The target was a polymerase beta nucleotidyltransferase domain-containing protein from Pseudomonadota, possibly represented by a single domain. Its binding site spanned helices, strands and loops and mixed hydrophobic side chains with charged ones. The binder was a helical miniprotein of 86 residues.

Target sequence: MHAALETLTLSPEQLEIIRQILHRHVPQYAVWAFGSRTKGTAKPYSDLDLAVITTREPLPLSVHADLTDAFSESDLPWKVDLADWQLLSEAFRTEIAKHYVVLQKADKTNRLPENPRPPKH

Starting binder sequence: RRRRRRRRRRRRLENMSERDFYELIKEEAESSYRQLKRLRRDRGEGDEEGRRLAESAFTETFRRQLEVYYPEYIEAQRRRRRRRRR

Backbone model:
Amino acid sequence: MHAALETLTLSPEQLEIIRQILHRHVPQYAVWAFGSRTKGTAKPYSDLDLAVITTREPLPLSVHADLTDAFSESDLPWKVDLADWQLLSEAFRTEIAKHYVVLQKADKTNRLPENPRPPKH
Amino acid sequence: RRRRRRRRRRRRLENMSERDFYELIKEEAESSYRQLKRLRRDRGEGDEEGRRLAESAFTETFRRQLEVYYPEYIEAQRRRRRRRRR
């Protein structure tokens, strides 16, 4: 279940910074926000929790590091915690899917299937 | 495409001991575990069953991270060995 973008507790300027970084580093992937900033329960310095929705392979370690560094070097006043969808447990994925906001849509080649199935052996 | 950025990433993995690599992966799994615990706590789901679920999720995430990143680490070590021979 996803929520409207307007429910994020971010300024328009902060949202633009986030979108530019995501588009620069991982333009092909969907990115979801989850956690307190999507529910109106965030404190002023609450982390922003993001999931990069990888579909077949997780991000290379170098790409993950570059993305983390980009957020750390930005003007955002709080931490951005990144999760890589392929590296998460199914339990964690289930929890994220209960309530999230779409920040970036995937290219057609990296979309999750509408009804994803577990990987086969 | 900056030459400095490229050399820094390769040197980091190539010079990383197996112990340091393991600690890096462990730290990433612990970060994910803390995110999940916060998410469940914010929903009022901080009971014992939720704790057990989060611990199981940590183990699964750690295993997946090793499966994905260990080949990348080994490849970086092979590159280092080739340069030292030559």

Nothing was assayed, and all structures and effects on binding were predicted by a model. Each variant was compared with the parent sequence, meaning the best design up to that point. All replacements were in the binder.

L36F with E60D was computed to leave binding about the same. In the binder's second helix, F36 kept the leucine's packing against target F92 and E95 and also reached target A91. In the third helix, the shorter D60 lost contact with target S89. The gain and loss may have offset each other, and the parent sequence was retained.

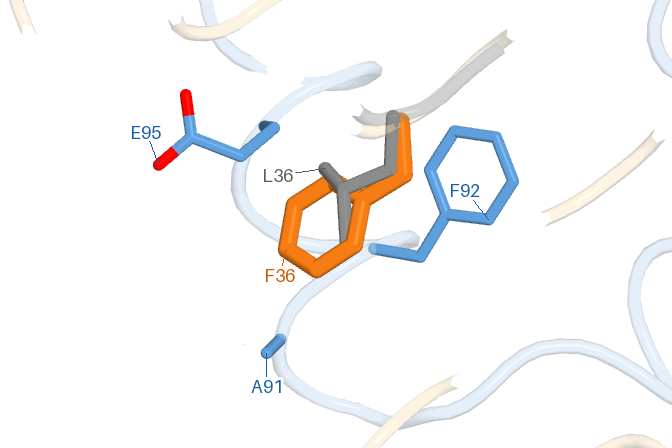
L36F beside target A91, F92 and E95, with the old side chain in gray, the new one in orange and target residues in blue. Here and below, any dashes link polar atoms that lie close in one sampled model; only those that persist from model to model count as bonds in the text.

Predicted binding by the R9A, L39Q and E45N variant trailed that of the parent sequence. Binder R9, in the first helix, had formed a salt bridge with target D66, and loop residue E45 had lain near the like-charged target E95. Binder L39, in the second helix, had packed against target F34, E95 and I96, a largely hydrophobic setting that probably suited glutamine poorly. The variant could not be placed reliably, and no single replacement could be blamed.

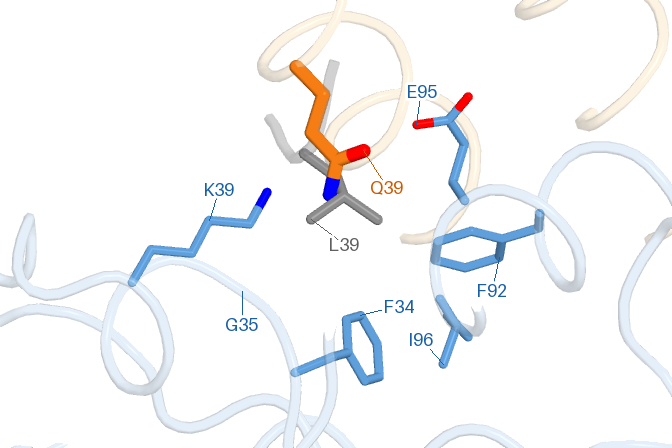
L39Q with target F34, F92, E95 and I96.

Relative to the parent sequence, Q35L weakened the modelled association. Binder Q35, in the second helix, had packed against target F34, D81 and F92 and hydrogen-bonded to target D49. Leucine cannot make that bond, which may explain why no dependable binding geometry emerged.

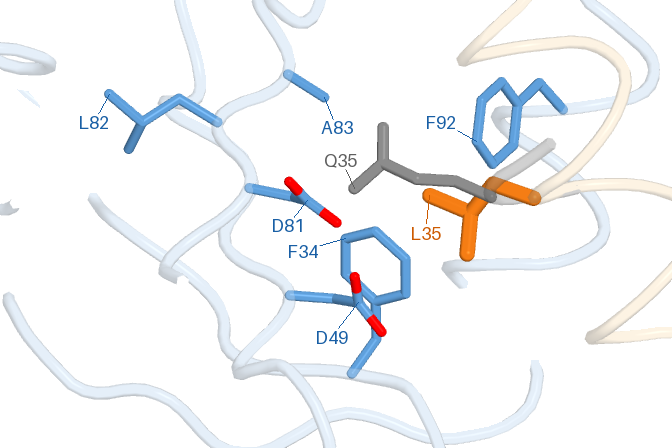
Q35L with target F34, D49, D81 and F92.

Weaker binding was computed for A57L with E72H. Both original residues lay in the third helix, where A57 grazed target S89 and E72 lightly touched target P60, L61 and S62. The variant's position on the target was uncertain, and these marginal contacts did not explain the loss.

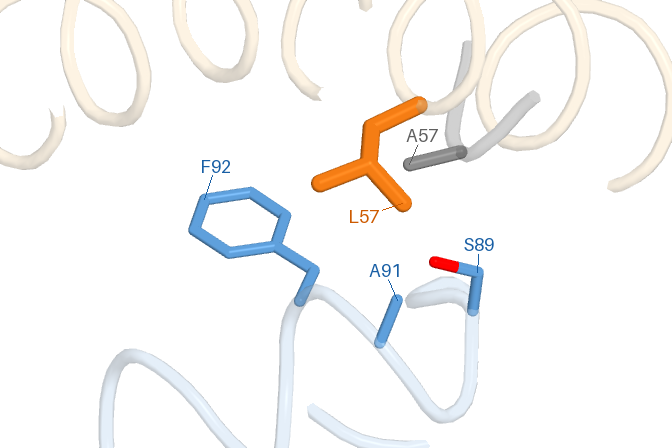
A57L near target S89, A91 and F92.

Predicted binding by the Y69W variant surpassed that of the parent sequence. Like the tyrosine, this third-helix tryptophan hydrogen-bonded to the backbone of target L59 and packed against target L61 and L87, but it also reached target H64. Binder E72 additionally settled against target P60 and L61. The larger ring apparently covered more surface while preserving a hydrogen-bond donor, and Y69W was carried forward.

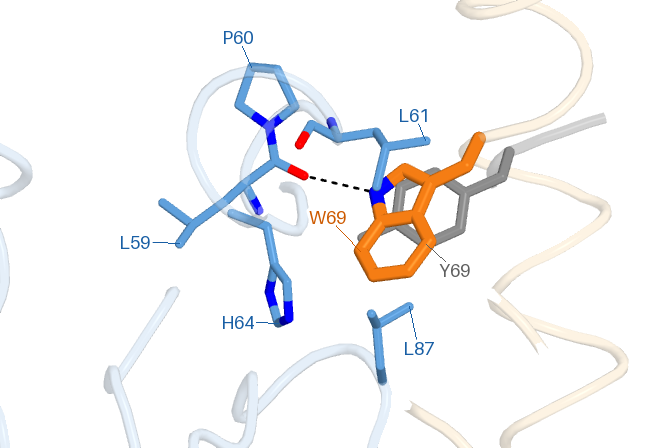
Y69W with target L59, L61, H64 and L87.

L39M, R43E and E60D together weakened the predicted association. Binder M39 kept the leucine's contacts and added target I96, while D60 made no lasting contact. In the second helix, R43E exchanged a salt bridge with target E95 for one with target K98 and put a negative charge beside E95. That reversal was a plausible cause, although it was not tested alone.

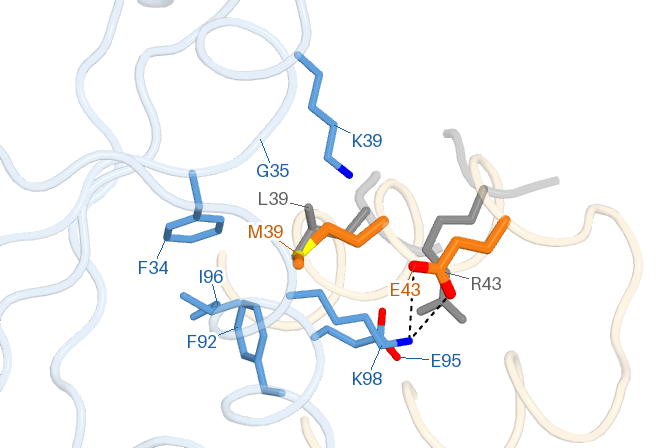
L39M and R43E with target F34, F92, E95, I96 and K98.

The calculation gave weaker binding for R6A with Q35L. In the first helix, A6 lost the arginine's packing and hydrogen bond with target E73. Binder L35 still lay against target F34, D49 and F92, but the hydrogen bonds to target D49 and the D81 backbone were gone. As with Q35L alone, the result suggested that nonpolar packing could not substitute for the amide.

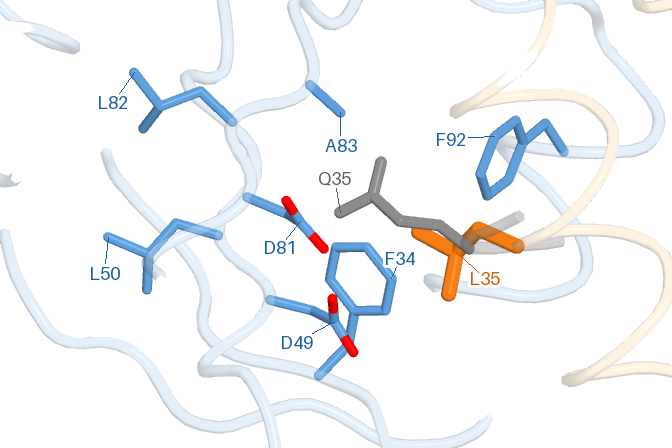
Q35L among target F34, D49, D81 and F92.

Modelled binding by the R1Y and R64D variant resembled that of the parent sequence. The binder's first residue, previously free, now touched target Y45. In the third helix, D64 gave up the arginine's packing against target L87 and its hydrogen bond to the L88 backbone, but also removed a positive charge near target R93. These effects may have balanced, and neither replacement was kept.

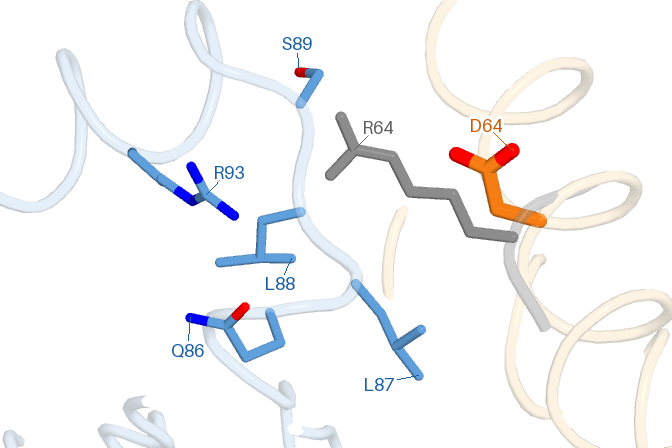
R64D near target L87, L88 and R93.

Relative to the parent sequence, L39V with A57V weakened the computed association. Binder L39 had packed against target F34, F92 and E95, whereas the shorter valine reached only F34. Binder V57 gained contact with target F92, but this apparently did not compensate for the poorer fit at position 39.

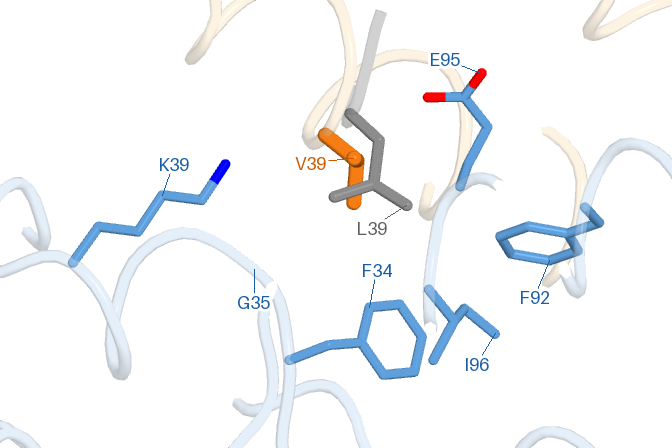
L39V with target F34, F92 and E95.

Essentially unaltered binding was computed for R1Y with R9K. Binder Y1 found no stable partner this time. Binder R9 had only brushed target D69, S72 and E73, and K9 brushed D69, so the exchange preserved the charge and disturbed little. The parent sequence was retained.

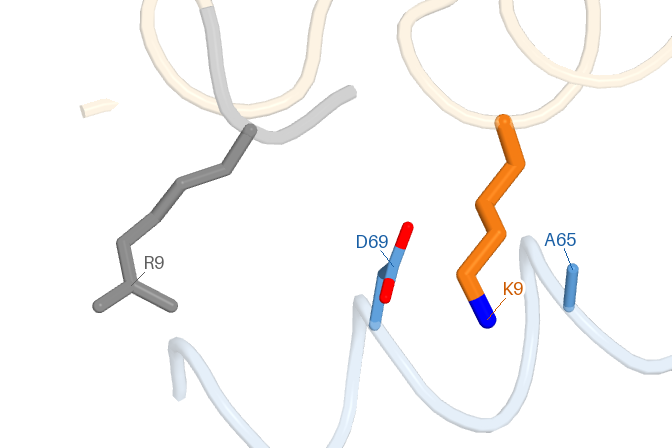
R9K near target A65 and D69, with the old binder superimposed on the new pose.

Predicted binding by the R1D and S31K variant exceeded that of the parent sequence. In the second helix, S31 had scarcely reached target D81, whereas the longer, positively charged K31 packed against it and hydrogen-bonded to the backbone of target L82. Binder R9 and R12 also gained salt bridges with target E73 and D69, respectively. Binder D1 made no steady contact, so lysine was the likelier contributor, though its effect was not isolated. Both replacements were carried forward.

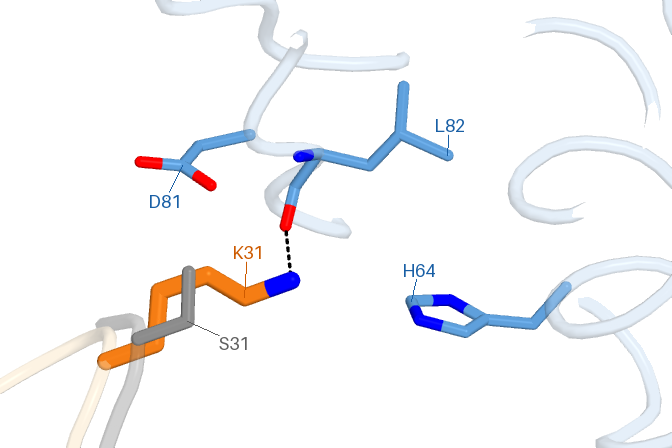
S31K with target H64, D81 and L82.

S32L with R64L weakened the modelled association. Binder L32, in the second helix, packed against target F92 as the serine had, and L64 packed against target L87 as the arginine had. The contacts offered no clear explanation, although the bulkier residue at position 32 may have crowded F92.

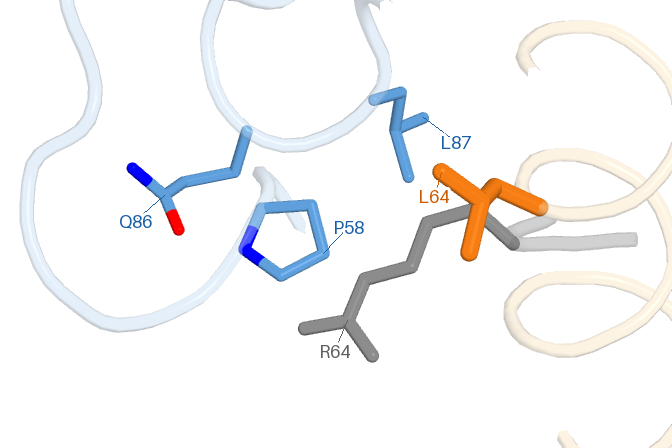
R64L with target P58, Q86 and L87.

Much weaker binding was computed for E72T. In the parent sequence, binder E72 packed against target P60 and L61 and hydrogen-bonded to the backbone of L61 and S62 and to the S62 side chain. Threonine only grazed L61, probably because it lacked the reach and carboxylate needed for these bonds. The salt bridges of binder R9 and R12 also disappeared, as did packing of binder F21 against target L61.

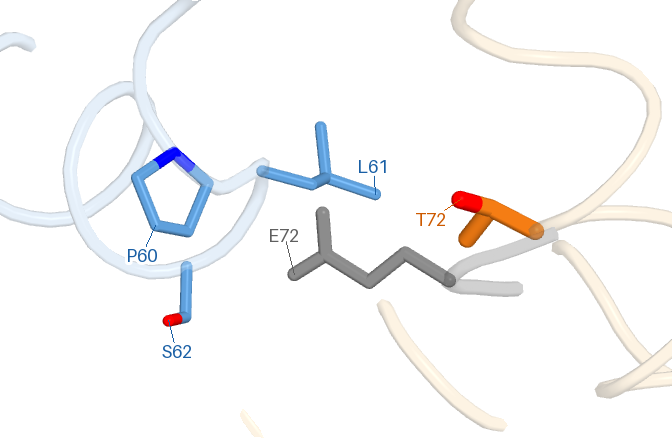
E72T with target P60, L61 and S62.

Predicted binding by the L13F variant fell far below that of the parent sequence. Both side chains packed against target L61 from the first helix, but with phenylalanine the R9 and R12 salt bridges and the F21 contact of the binder were again lost. The larger ring may have displaced its neighbours, and new contacts elsewhere did not make up for it.

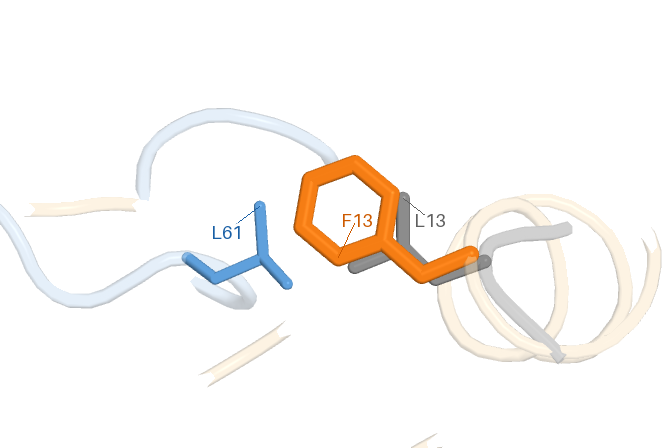
L13F beside target L61, with the old binder superimposed on the new pose.

Relative to the parent sequence, R43I weakened the predicted association. Binder R43 had formed a salt bridge with target E95 and packed against target K98, whereas isoleucine merely brushed target K39. Those interactions apparently outweighed the arginine's repulsion from the two lysines, consistent with the earlier variant containing R43E.

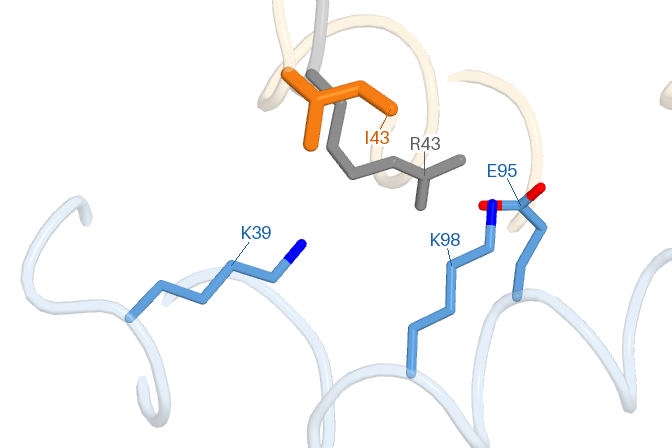
R43I with target K39, E95 and K98.

Tighter binding was computed for E60T, R64L and V68A together. Along the third helix, T60 and L64 maintained packing against target S89 and L87, respectively, while A68 touched target P58 more lightly than valine had. Smaller, uncharged side chains may have suited this surface, but the contacts did not establish a cause. All three were carried forward, and the recurrence of R64L suggested that S32L had been the liability in the earlier pair.

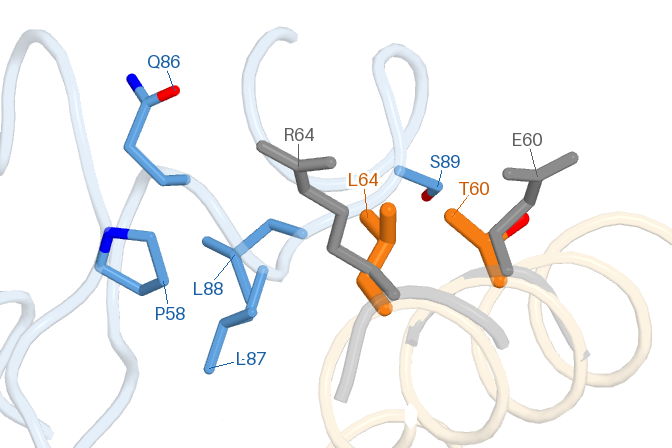
R64L and E60T with target P58, L87 and S89.

Modelled binding by the Q35E variant was far poorer than that of the parent sequence, and no reliable pose was found. Binder Q35 had packed against target F34 and F92 and hydrogen-bonded to target D49. Glutamate has nearly the same shape but lacks the amide donor and would bring a negative charge close to target D49 and D81, which probably accounted for the loss.

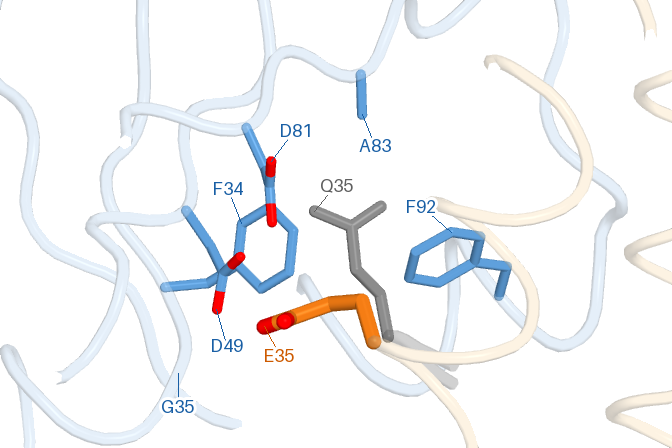
Q35E near target F34, D49, D81 and F92, with the variant superimposed on the earlier design's pose.

D42A weakened the computed association. Binder D42, in the second helix, had only just touched target K39, and alanine made no steady contact. A longer-range attraction to the lysine may have been lost, but direct contacts explained little.

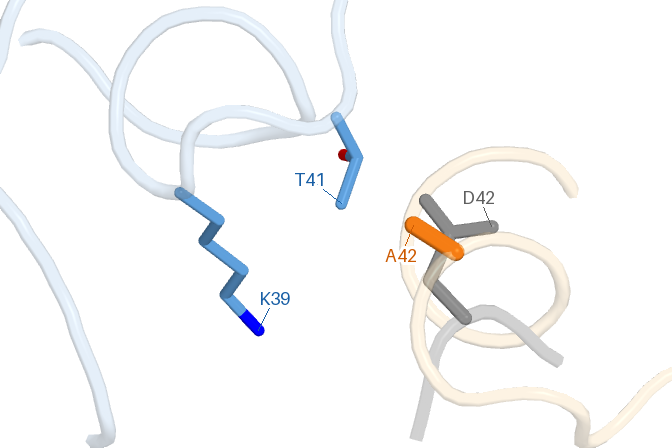
D42A near target K39 and T41.

Tighter binding was predicted for Q65A, which was kept. In the binder's third helix, both glutamine and alanine packed against target L87, so the contacts did not account for the gain. A small, helix-favoring methyl group may have fitted this hydrophobic neighbour better than a polar amide.

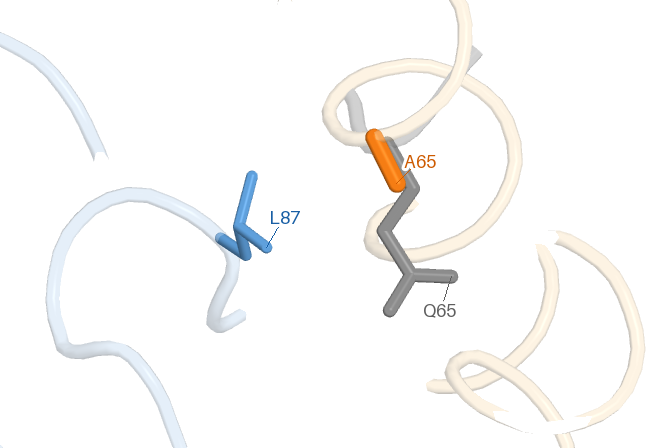
Q65A beside target L87.

The best design overall combined R1D, S31K, E60T, R64L, Q65A, V68A and Y69W. It was predicted to bind far better than the starting design, and its interface was modelled with confidence.

Final binder sequence: DRRRRRRRRRRRLENMSERDFYELIKEEAEKSYRQLKRLRRDRGEGDEEGRRLAESAFTTTFRLALEAWYPEYIEAQRRRRRRRRR

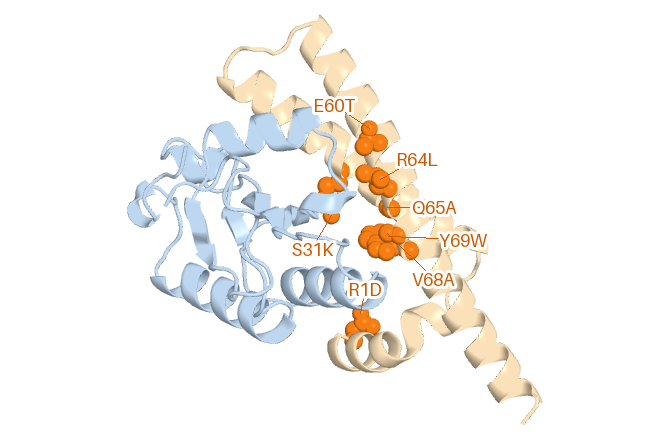
The final complex, with the target in pale blue, the binder in pale orange and side chains that differ from the start as orange spheres.

The predictions favored a binder that gripped two hydrophobic regions of the target and made polar contacts beside each. Around target L61, they favored tryptophan at binder position 69, leucine at 13 and a hydrogen-bonding glutamate at 72. At target F34 and F92, they favored a neutral amide at binder position 35, bonded to target D49, and apparently leucine at 39. Positive side chains suited the target's acidic residues, with binder R43 at target E95 and, less certainly, binder K31 at target D81 and binder R9 and R12 at target E73 and D69. Facing target P58, L87 and S89, the preferred set was uncharged and fairly compact: binder T60, L64, A65 and A68. The predictions argued most strongly against a negative charge at binder position 35, threonine at 72 and an aromatic ring at 13. They also disfavored leucine at 35, removal of the charge at 42 or 43 and, more tentatively, added bulk at 32 or a shorter or polar side chain at 39.